Side-chain swaps in a nanobody against a RelE/ParE family toxin

The target is a bacterial RelE/ParE family toxin from a type II toxin-antitoxin system.

Target sequence: MKVLWHGEARAEANAATAFYNEKQPGLAQRFLDDLEEALRRIRRHPQAYRQMDGEIRKCRVAHFPYGVIYRVRPDFIEVIAVMHLRRSPGYWEQRA

Starting nanobody, numbered sequentially along the chain: QLQLVETGGGLVKPGGSLRLSCVVSGFTYDLYGLAWVRQAPGKELEWVSSIDYDGSSKYYEDSVKGRFTISTDNAKNTLYLQMSSLKPEDTAVYYCARAFIFDGDVLISNKHWGQGTQVTVSS

Co-folded model of the target and the binder:
């Protein structure tokens, strides 16, 4: 099952990576490794993670205050947001 | 498992051309782009060029701008570097690598590299 990104979710992953890249050497790479691991877990078990609103689910990025907001489509997983966990849930609803 | 295999290197005279290929296999999550890096004998690794996951953005190190062209096929299974107007300074082992491109910058993977292909530019 393929993973496809909403453009705004991609921008959020880029912004988080840029942020950690400025904080210390190696931190951006660790963020990306844990983001990839979250995506791997979602792909293995698409329906295992907490439902938020309707078909929308969240999987936490380990060690970082971010979650992957996604939906399972018939042929792919749709990544809706890479959300910082201090933001209000639902700001991404118009993307859904 | 992600695998990257470079081919297309060789010996060429100054001013010549080569096209490098990198066959990519494995799952990428449409998260990562790809890059070419090179290492001349006794020198540090040098970023050469990168391309985003969807082919939408392409970036080049200043010394290769106008001479090298990065591209992918529709399936993004093969990465290319078309090299023209080659100079002795371009002599190096060329690697393809997984990369994350963000805000005009690039983070080159420290794990997902090919084995390299030798390019030698000699008069």
């Amino acid at each position: 099952m393929k993973v496809l990104w909403h453009g705004e979710a991609r921008a959020e992953a880029n912004a988080a990576t840029a942020f950690y890249n400025e904080k210390q050497p190696g931190l951006a790479q660790r963020f990306l490794d844990d983001l990839e691991e979250a995506l791997r877990r979602i792909r293995r078990h698409p329906q295992a993670y907490r439902q938020m609103d309707g078909e929308i689910r969240k999987c936490r990025v380990a060690h970082f205050p971010y979650g992957v907001i996604y939906r399972v489509r018939p042929d792919f997983i749709e990544v809706i947001a890479v959300m910082h966990l201090r933001r209000s849930p639902g700001y991404w609803e118009q993307r859904a | 498992q992600l695998q990257l295999v470079e081919t297309g290197g060789g010996l060429v005279k100054p001013g010549g051309s080569l096209r490098l290929s990198c066959v990519v296999s494995g799952f990428t999550y449409d998260l990562y782009g790809l890059a070419w890096v090179r290492q001349a004998p006794g020198k540090e690794l040098e970023w050469v060029s990168s391309i985003d996951y969807d082919g939408s953005s392409k970036y080049y190190e200043d010394s290769v701008k106008g001479r090298f062209t990065i591209s992918t096929d529709n399936a993004k299974n093969t990465l290319y570097l078309q090299m023209s107007s080659l100079k002795p300074e371009d002599t190096a082992v060329y690697y393809c690598a997984r990369a994350f491109i963000f805000d005009g910058d690039v983070l080159i993977s420290n794990k997902h590299w090919g084995q390299g292909t030798q390019v030698t530019v000699s008069s």

All structures and outcomes here are computed, and none is measured in an assay.

The first design changes binder Asp105, a CDR3 residue that only grazes target Asn21, to Arg. Computed binding goes up, and this design becomes the parent on which further swaps are made. Arg105 forms a salt bridge with target Glu22, probably because it offers the reach and positive charge that aspartate lacks.

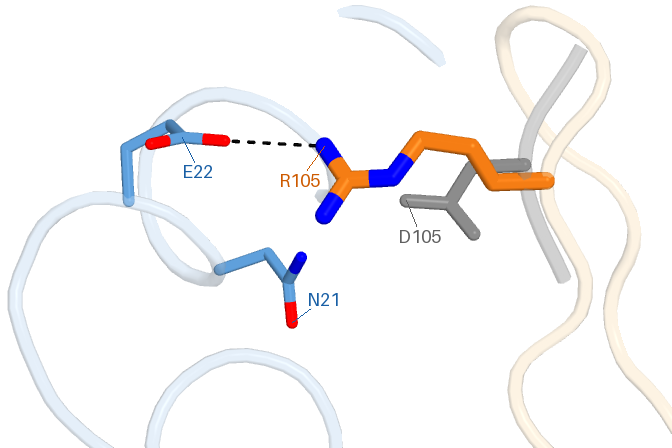
Asp105 to Arg near target Asn21 and Glu22, with the old side chain gray, the new one orange and target residues blue. In every panel, a dashed line is a polar contact in that particular model; some don't hold up in repeat predictions, and the text doesn't count them.

Binder Asp103, in marginal contact with target Ala18, is swapped to Asn. The modelled interface is about as good as before, and the parent stays. Asn103 is equally peripheral, which suggests that this charge matters little.

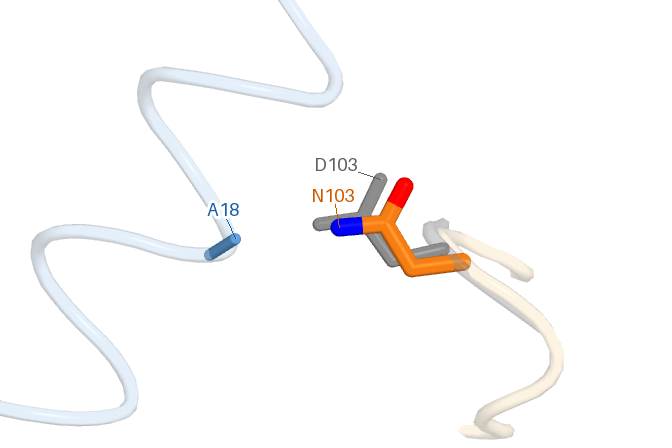
Asp103 to Asn beside target Ala18.

The next design pairs Tyr32 to Phe with Phe102 to Tyr. In CDR1, Tyr32 hydrogen-bonds to target Gln29 and rests against Leu32 and Glu36, while Phe102 in CDR3 covers target Asn14, Thr17, Ala18 and Asn21. The design is predicted to bind more tightly and becomes the parent. Both rings keep their sites on the target helices. Phe32 gives up its hydrogen bond, Tyr102 gains one to target Asn21, and the Arg105 salt bridge disappears. A hydroxyl may be more useful on the polar patch around target Asn21, but neither swap can be credited separately.

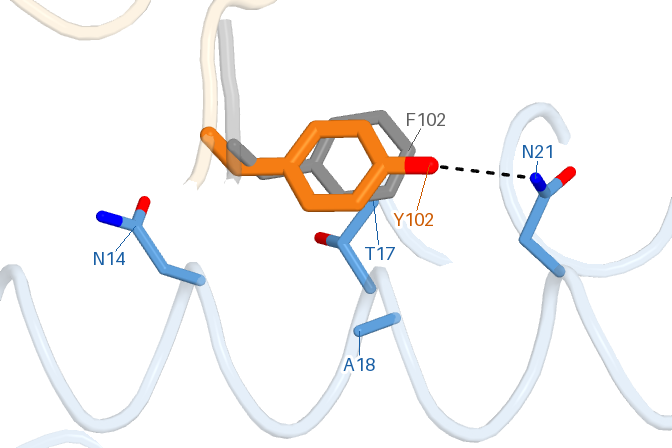
Phe102 to Tyr with target Asn14, Thr17, Ala18 and Asn21.

Binder Leu31 lies against target Trp5, Leu35 and Glu36, with a backbone hydrogen bond to Arg10. On changing Leu31 to Glu, computed binding goes down sharply. The nanobody cannot be placed reliably, so there are no new contacts to inspect. A carboxylate probably fits poorly in a hydrophobic site bordered by an acid.

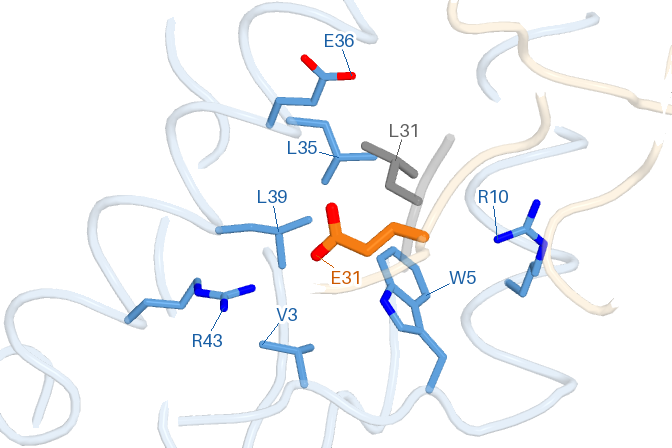
Leu31 to Glu among target residues including Trp5, Arg10, Leu35 and Glu36.

Phe100 to Thr replaces a CDR3 ring that spans target Arg10, Asn14, Thr17 and Leu32. The modelled interface deteriorates. Threonine reaches only target Leu32, and binder Leu31 and Asp52 lose their bonds to target Arg10. A few contacts form elsewhere, but they apparently cannot replace a ring that bridges two helices.

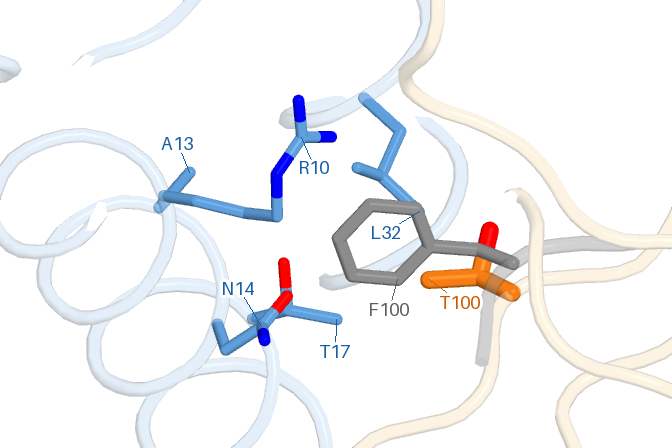
Phe100 to Thr with target Arg10, Ala13, Asn14, Thr17 and Leu32.

Binder Tyr29, which contacts target Glu36, Leu39, Arg40 and Arg43 and makes a backbone hydrogen bond to Trp5, is changed to Lys. Computed binding goes up, giving a new parent. Lys29 has no lasting contact of its own, but binder Thr28 now leans on target Arg43, and binder Asp30 forms a salt bridge with that arginine. The gain seems indirect: removing the bulky ring may let CDR1 settle differently.

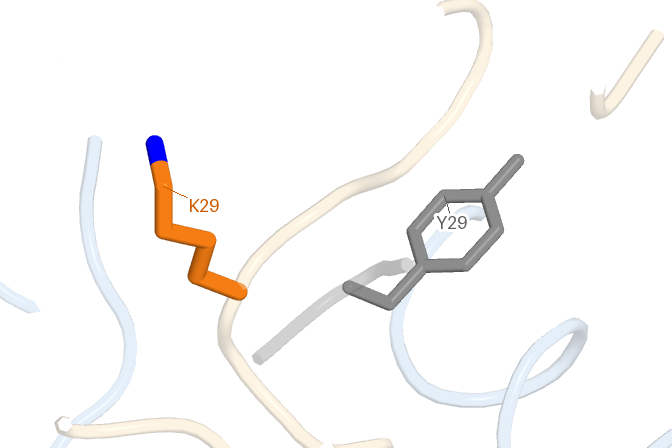
Tyr29 to Lys, with the old binder laid onto the new pose and no target residue near enough to draw.

Another design combines Asp30 to Ser, Phe100 to Ser and Ser109 to Gln. Besides its salt bridge, Asp30 touches target Val3 and has a backbone hydrogen bond to Trp5. Phe100 sits on target Arg10, Thr17 and Leu32, and Ser109 brushes target Gln29. This design is predicted to bind much more weakly, and no dependable arrangement emerges. Losing both ring and salt bridge is a plausible cause, though their shares are unknown.

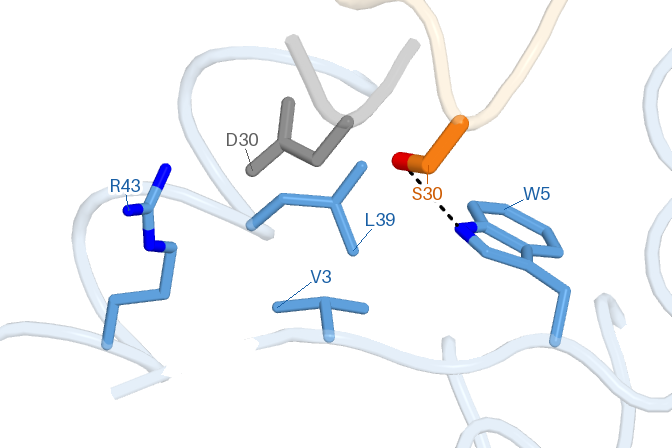
Asp30 to Ser with target Val3, Trp5, Leu39 and Arg43.

Phe100 to His puts a different ring against target Arg10, Thr17 and Leu32. The modelled interface deteriorates greatly. His100 still meets target Thr17 and Leu32 and adds a hydrogen bond to Asn14, but target Arg10 loses both this ring contact and its bond to the backbone of binder Leu31. Burying a polar ring may cost more than the new bond repays.

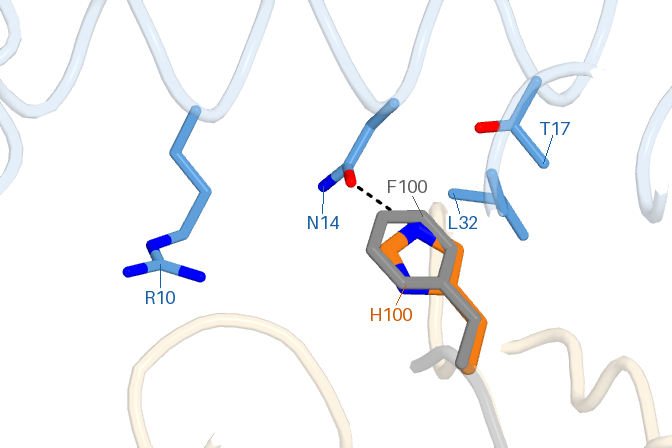
Phe100 to His with target Arg10, Asn14, Thr17 and Leu32.

Binder Tyr102, lying across target Asn14, Thr17 and Ala18, becomes Ile. Computed binding falls steeply. Ile102 misses target Thr17, and binder Leu107 comes away from target Ala28. A branched side chain probably covers this helix face less well than the flat ring of Phe or Tyr.

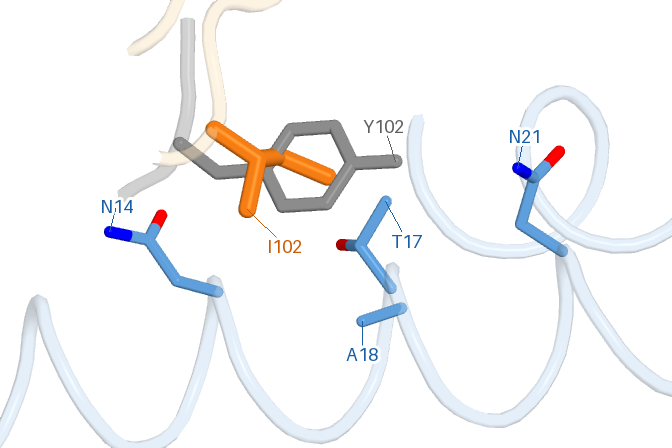
Tyr102 to Ile with target Asn14, Thr17, Ala18 and Asn21.

Ser57 to Glu comes together with Ile108 to Leu. Ser57 in CDR2 has no persistent partner, and Ile108 hydrogen-bonds through its backbone to target Gln29. Computed binding is essentially unchanged, and neither swap is kept. Glu57 also finds no partner, while Leu108 preserves the backbone bond, which likely explains the tolerance.

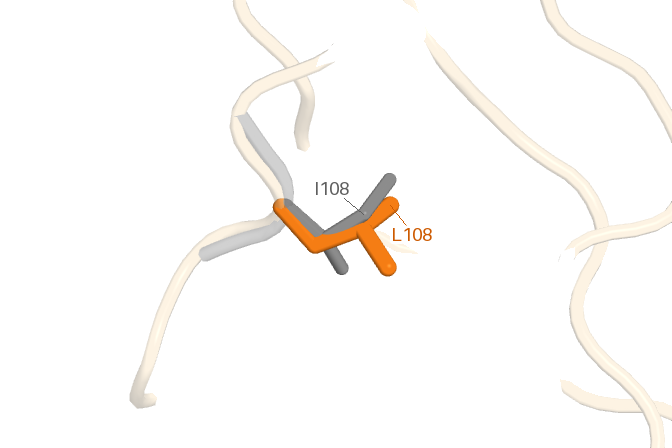
Ile108 to Leu, with no target residue near enough to draw.

The following design carries Phe32 to Leu, Tyr102 to His and Asp103 to Phe. In the parent, Phe32 meets target Leu32 and Glu36, Tyr102 covers target Asn14, Thr17 and Ala18, and Asp103 skims target Asn14. Predicted binding is far weaker, with no trustworthy placement of the nanobody. Altering two packing rings at once may be responsible, but the swaps are not separated.

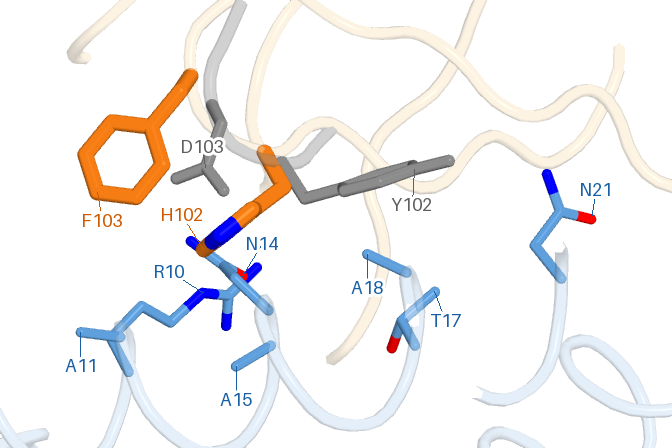
Tyr102 to His and Asp103 to Phe, laid onto the parent's pose, near target residues including Asn14, Thr17 and Ala18.

Asp52 to Lys, Phe100 to Trp and Ile108 to Leu are made together. Asp52 forms a salt bridge with target Arg10, Phe100 contacts target Arg10, Thr17 and Leu32, and Ile108 has its backbone bond to target Gln29. The modelled interface deteriorates severely. Trp100 adds contact with target Ala13 and a hydrogen bond to Asn14, and Leu108 keeps its bond. However, Lys52 has no stable partner, and binder Thr28 and Leu31 lose target Arg43 and Leu35, respectively. The charge reversal, crowding by the larger ring, or both could account for the loss.

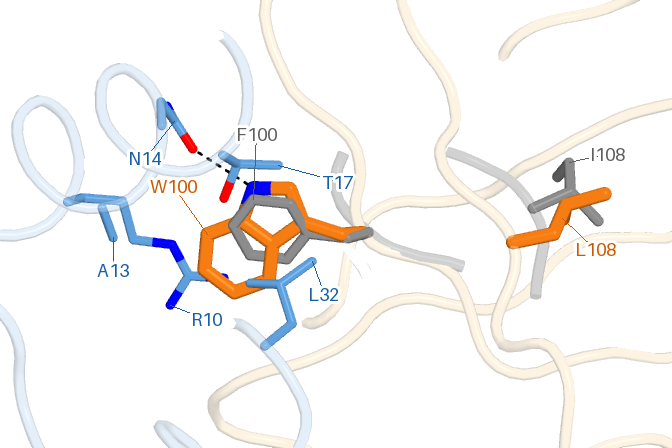
Phe100 to Trp and Ile108 to Leu with target Arg10, Ala13, Asn14, Thr17 and Leu32.

Binder Thr28, which rests on target Arg43, is swapped to Tyr. Computed binding holds about level, so the parent is retained. Tyr28 lies against the same arginine, and its extra bulk seems to add nothing in this pose.

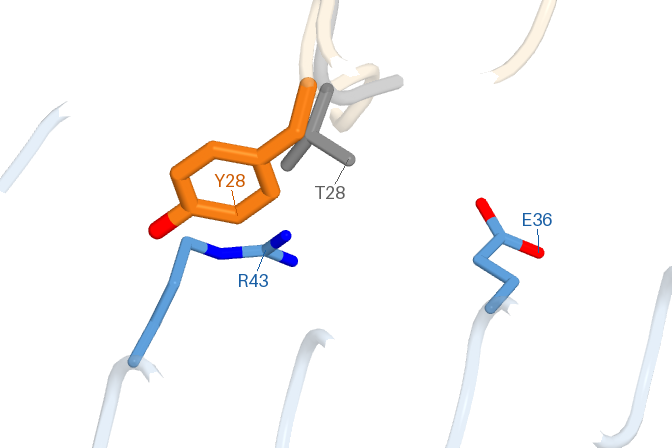
Thr28 to Tyr with target Glu36 and Arg43.

Asp103 to Ala trims a binder side chain that scarcely reaches target Asn14. The design is predicted to bind much like the parent and is set aside. Ala103 makes the same faint contact, again suggesting that the carboxylate is dispensable.

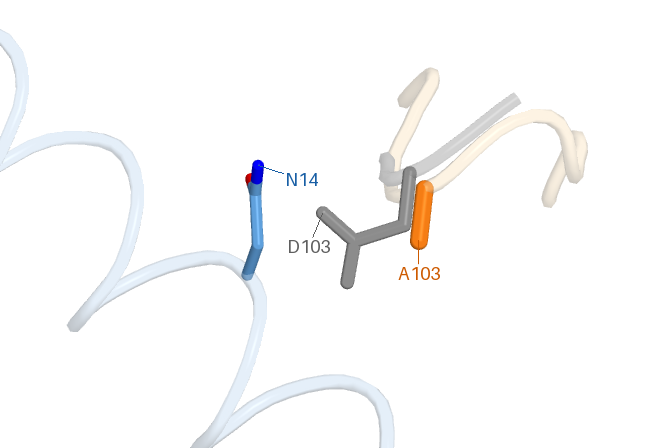
Asp103 to Ala beside target Asn14.

A further design joins Asp52 to Glu, Tyr53 to Arg and Ile108 to Val. Asp52 pairs with target Arg10, Tyr53 lies against target Trp5 and Arg10, and the Ile108 backbone bonds to target Gln29. Computed binding goes down. Glu52 and Val108 hardly reach the former partners, and Arg53 brings a positive charge close to target Arg10. Repulsion and the lost bonds are reasonable explanations, although no single swap is isolated.

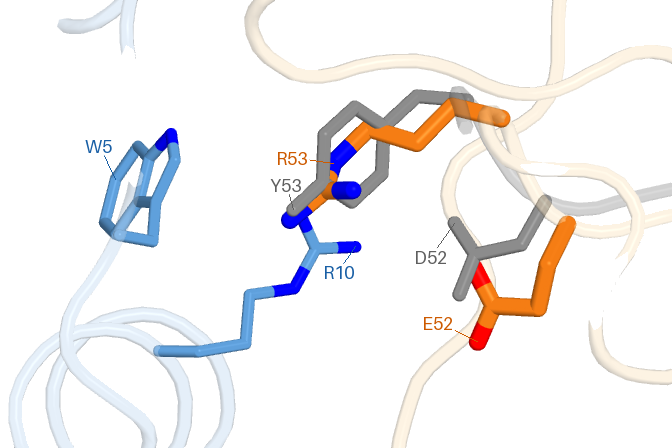
Tyr53 to Arg and Asp52 to Glu with target Trp5 and Arg10.

Binder Leu31, now nestled among target Trp5, Leu35, Glu36 and Leu39, is changed to Met. The modelled interface shows no real change, and leucine stays. Met31 keeps those contacts and the backbone bond to target Arg10, and also reaches target Leu32. Set beside the glutamate result, this suggests that the site needs hydrophobic character more than an exact shape.

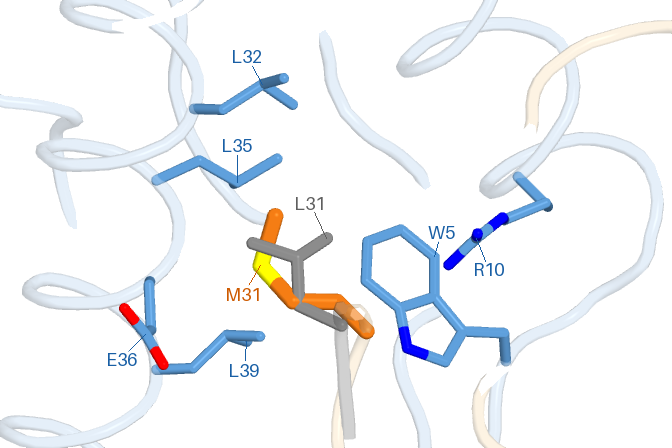
Leu31 to Met with target Trp5, Arg10, Leu32, Leu35, Glu36 and Leu39.

Next come Asp30 to Gln, Phe32 to Tyr and Asp103 to His. Asp30 engages target Val3, Trp5 and Arg43, Phe32 sits on target Leu32 and Glu36, and Asp103 grazes target Asn14. The design is predicted to bind far more weakly. Gln30 makes a hydrogen bond to target Arg43 in place of the salt bridge, and binder Thr28 leaves that arginine. Tyr32 gains hydrogen bonds to target Gln29 and Asp33, and His103 settles against target Asn14. A looser hold on the arginine may contribute, but the contacts do not explain so large a drop.

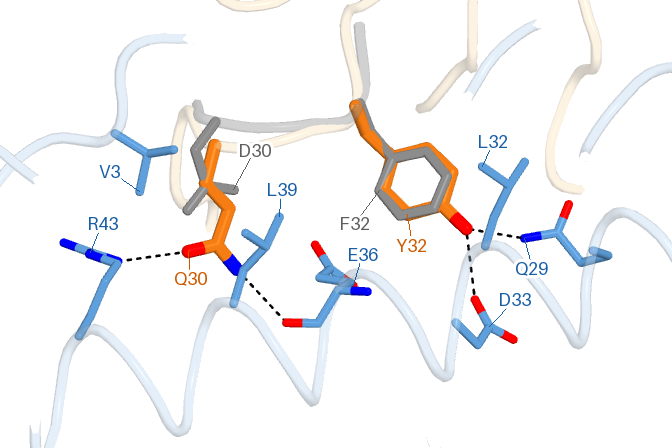
Asp30 to Gln and Phe32 to Tyr with target residues including Val3, Gln29, Asp33 and Arg43.

Within CDR3, one design makes Arg98 to Tyr, Phe100 to His and Asn110 to Thr. Arg98 forms salt bridges with target Asp33 and Glu36 and a hydrogen bond to Gln29. Phe100 covers target Arg10, Thr17 and Leu32, and Asn110 just reaches target Gln29. Computed binding goes down heavily, and the nanobody's position is left uncertain. His100 causes a large loss even alone, and removing the charge that faces two target acids may add to it.

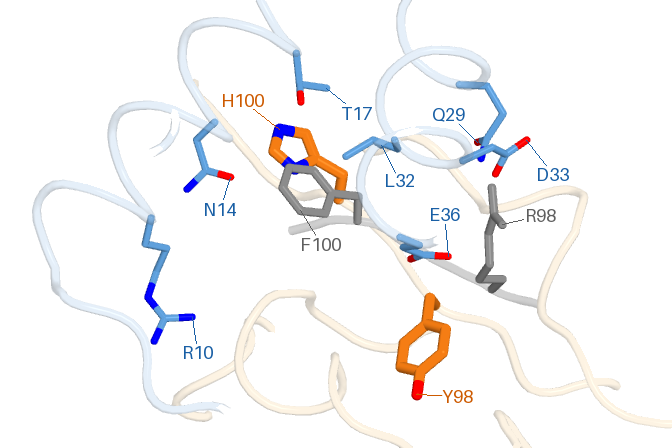
Phe100 to His and Arg98 to Tyr with target residues including Arg10, Thr17, Asp33 and Glu36.

Another design combines Thr28 to Tyr, Lys29 to Asp and Ile108 to Leu. Thr28 touches target Arg43, Lys29 has no regular partner, and Ile108 bonds through its backbone to target Gln29. The modelled interface improves, and all three swaps are kept. The pose shifts, bringing CDR1 alongside the target's N-terminal strand. Tyr28 lies on target Lys2 and Leu4, Asp29 touches target Val3 and hydrogen-bonds to Trp5, and the backbones of Tyr28 and Asp30 both pair with that of target Val3. Asp30 gives up its salt bridge to target Arg43, which binder Phe27 now contacts, while Leu108 keeps its bond. The strand pairing plausibly supplies the gain. Tyr28 and Leu108 make little difference in earlier designs, which hints at Asp29 or a joint effect, but Asp29 is never tested alone.

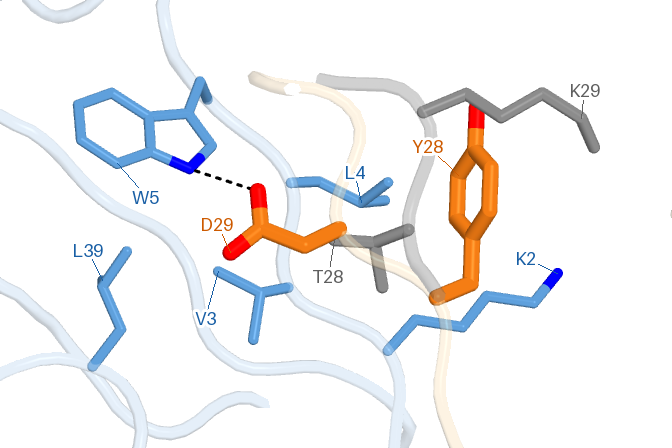
Thr28 to Tyr and Lys29 to Asp, with the old binder laid onto the new pose, near target Lys2, Val3, Leu4, Trp5 and Leu39.

This design is the best overall. It differs from the start by Tyr28, Asp29, Phe32, Tyr102, Arg105 and Leu108, has a confidently modelled interface, and is predicted to bind far more tightly than the starting nanobody.

Final sequence: QLQLVETGGGLVKPGGSLRLSCVVSGFYDDLFGLAWVRQAPGKELEWVSSIDYDGSSKYYEDSVKGRFTISTDNAKNTLYLQMSSLKPEDTAVYYCARAFIYDGRVLLSNKHWGQGTQVTVSS

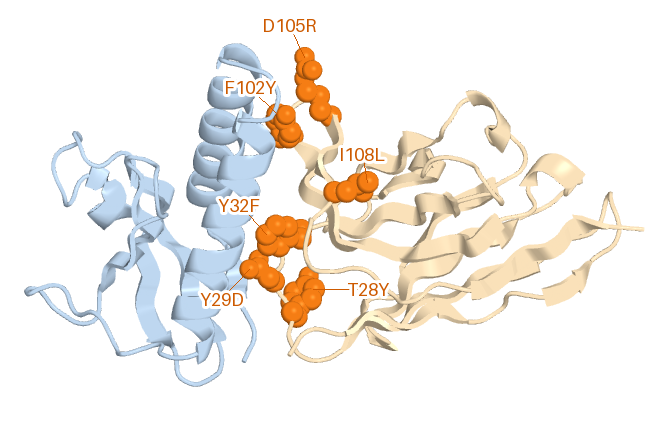
The whole final complex, with the target pale blue, the binder pale orange and side chains that differ from the start as orange spheres.

The predictions favor a binder that covers the target's helices with hydrophobic and aromatic side chains. Binder position 31 suits Leu or Met beside target Trp5. Position 100 does best with Phe, spanning target Thr17 and Leu32, and position 102 suits Tyr or Phe over the helix face from target Asn14 to Asn21. Phe at binder position 32 is favored in combination with Tyr102.

Around this core, the predictions favor CDR1 running along the target strand from Val3 to Trp5, with Tyr28, Asp29 and Asp30 as a group. Target Arg10 appears to prefer acidic and aromatic neighbors, supplied in the final pose by binder Asp30 and Tyr53. Target Asp33, Glu36 and Glu37 are met by the polar or basic binder residues Asn110, Ser109 and Lys111. Binder positions 57 and 103 seem to contribute little. The predictions argue against an acid at 31, a small or polar residue at 100 and Ile in place of the ring at 102, and, less certainly, against positive charge at 52 or 53 next to target Arg10.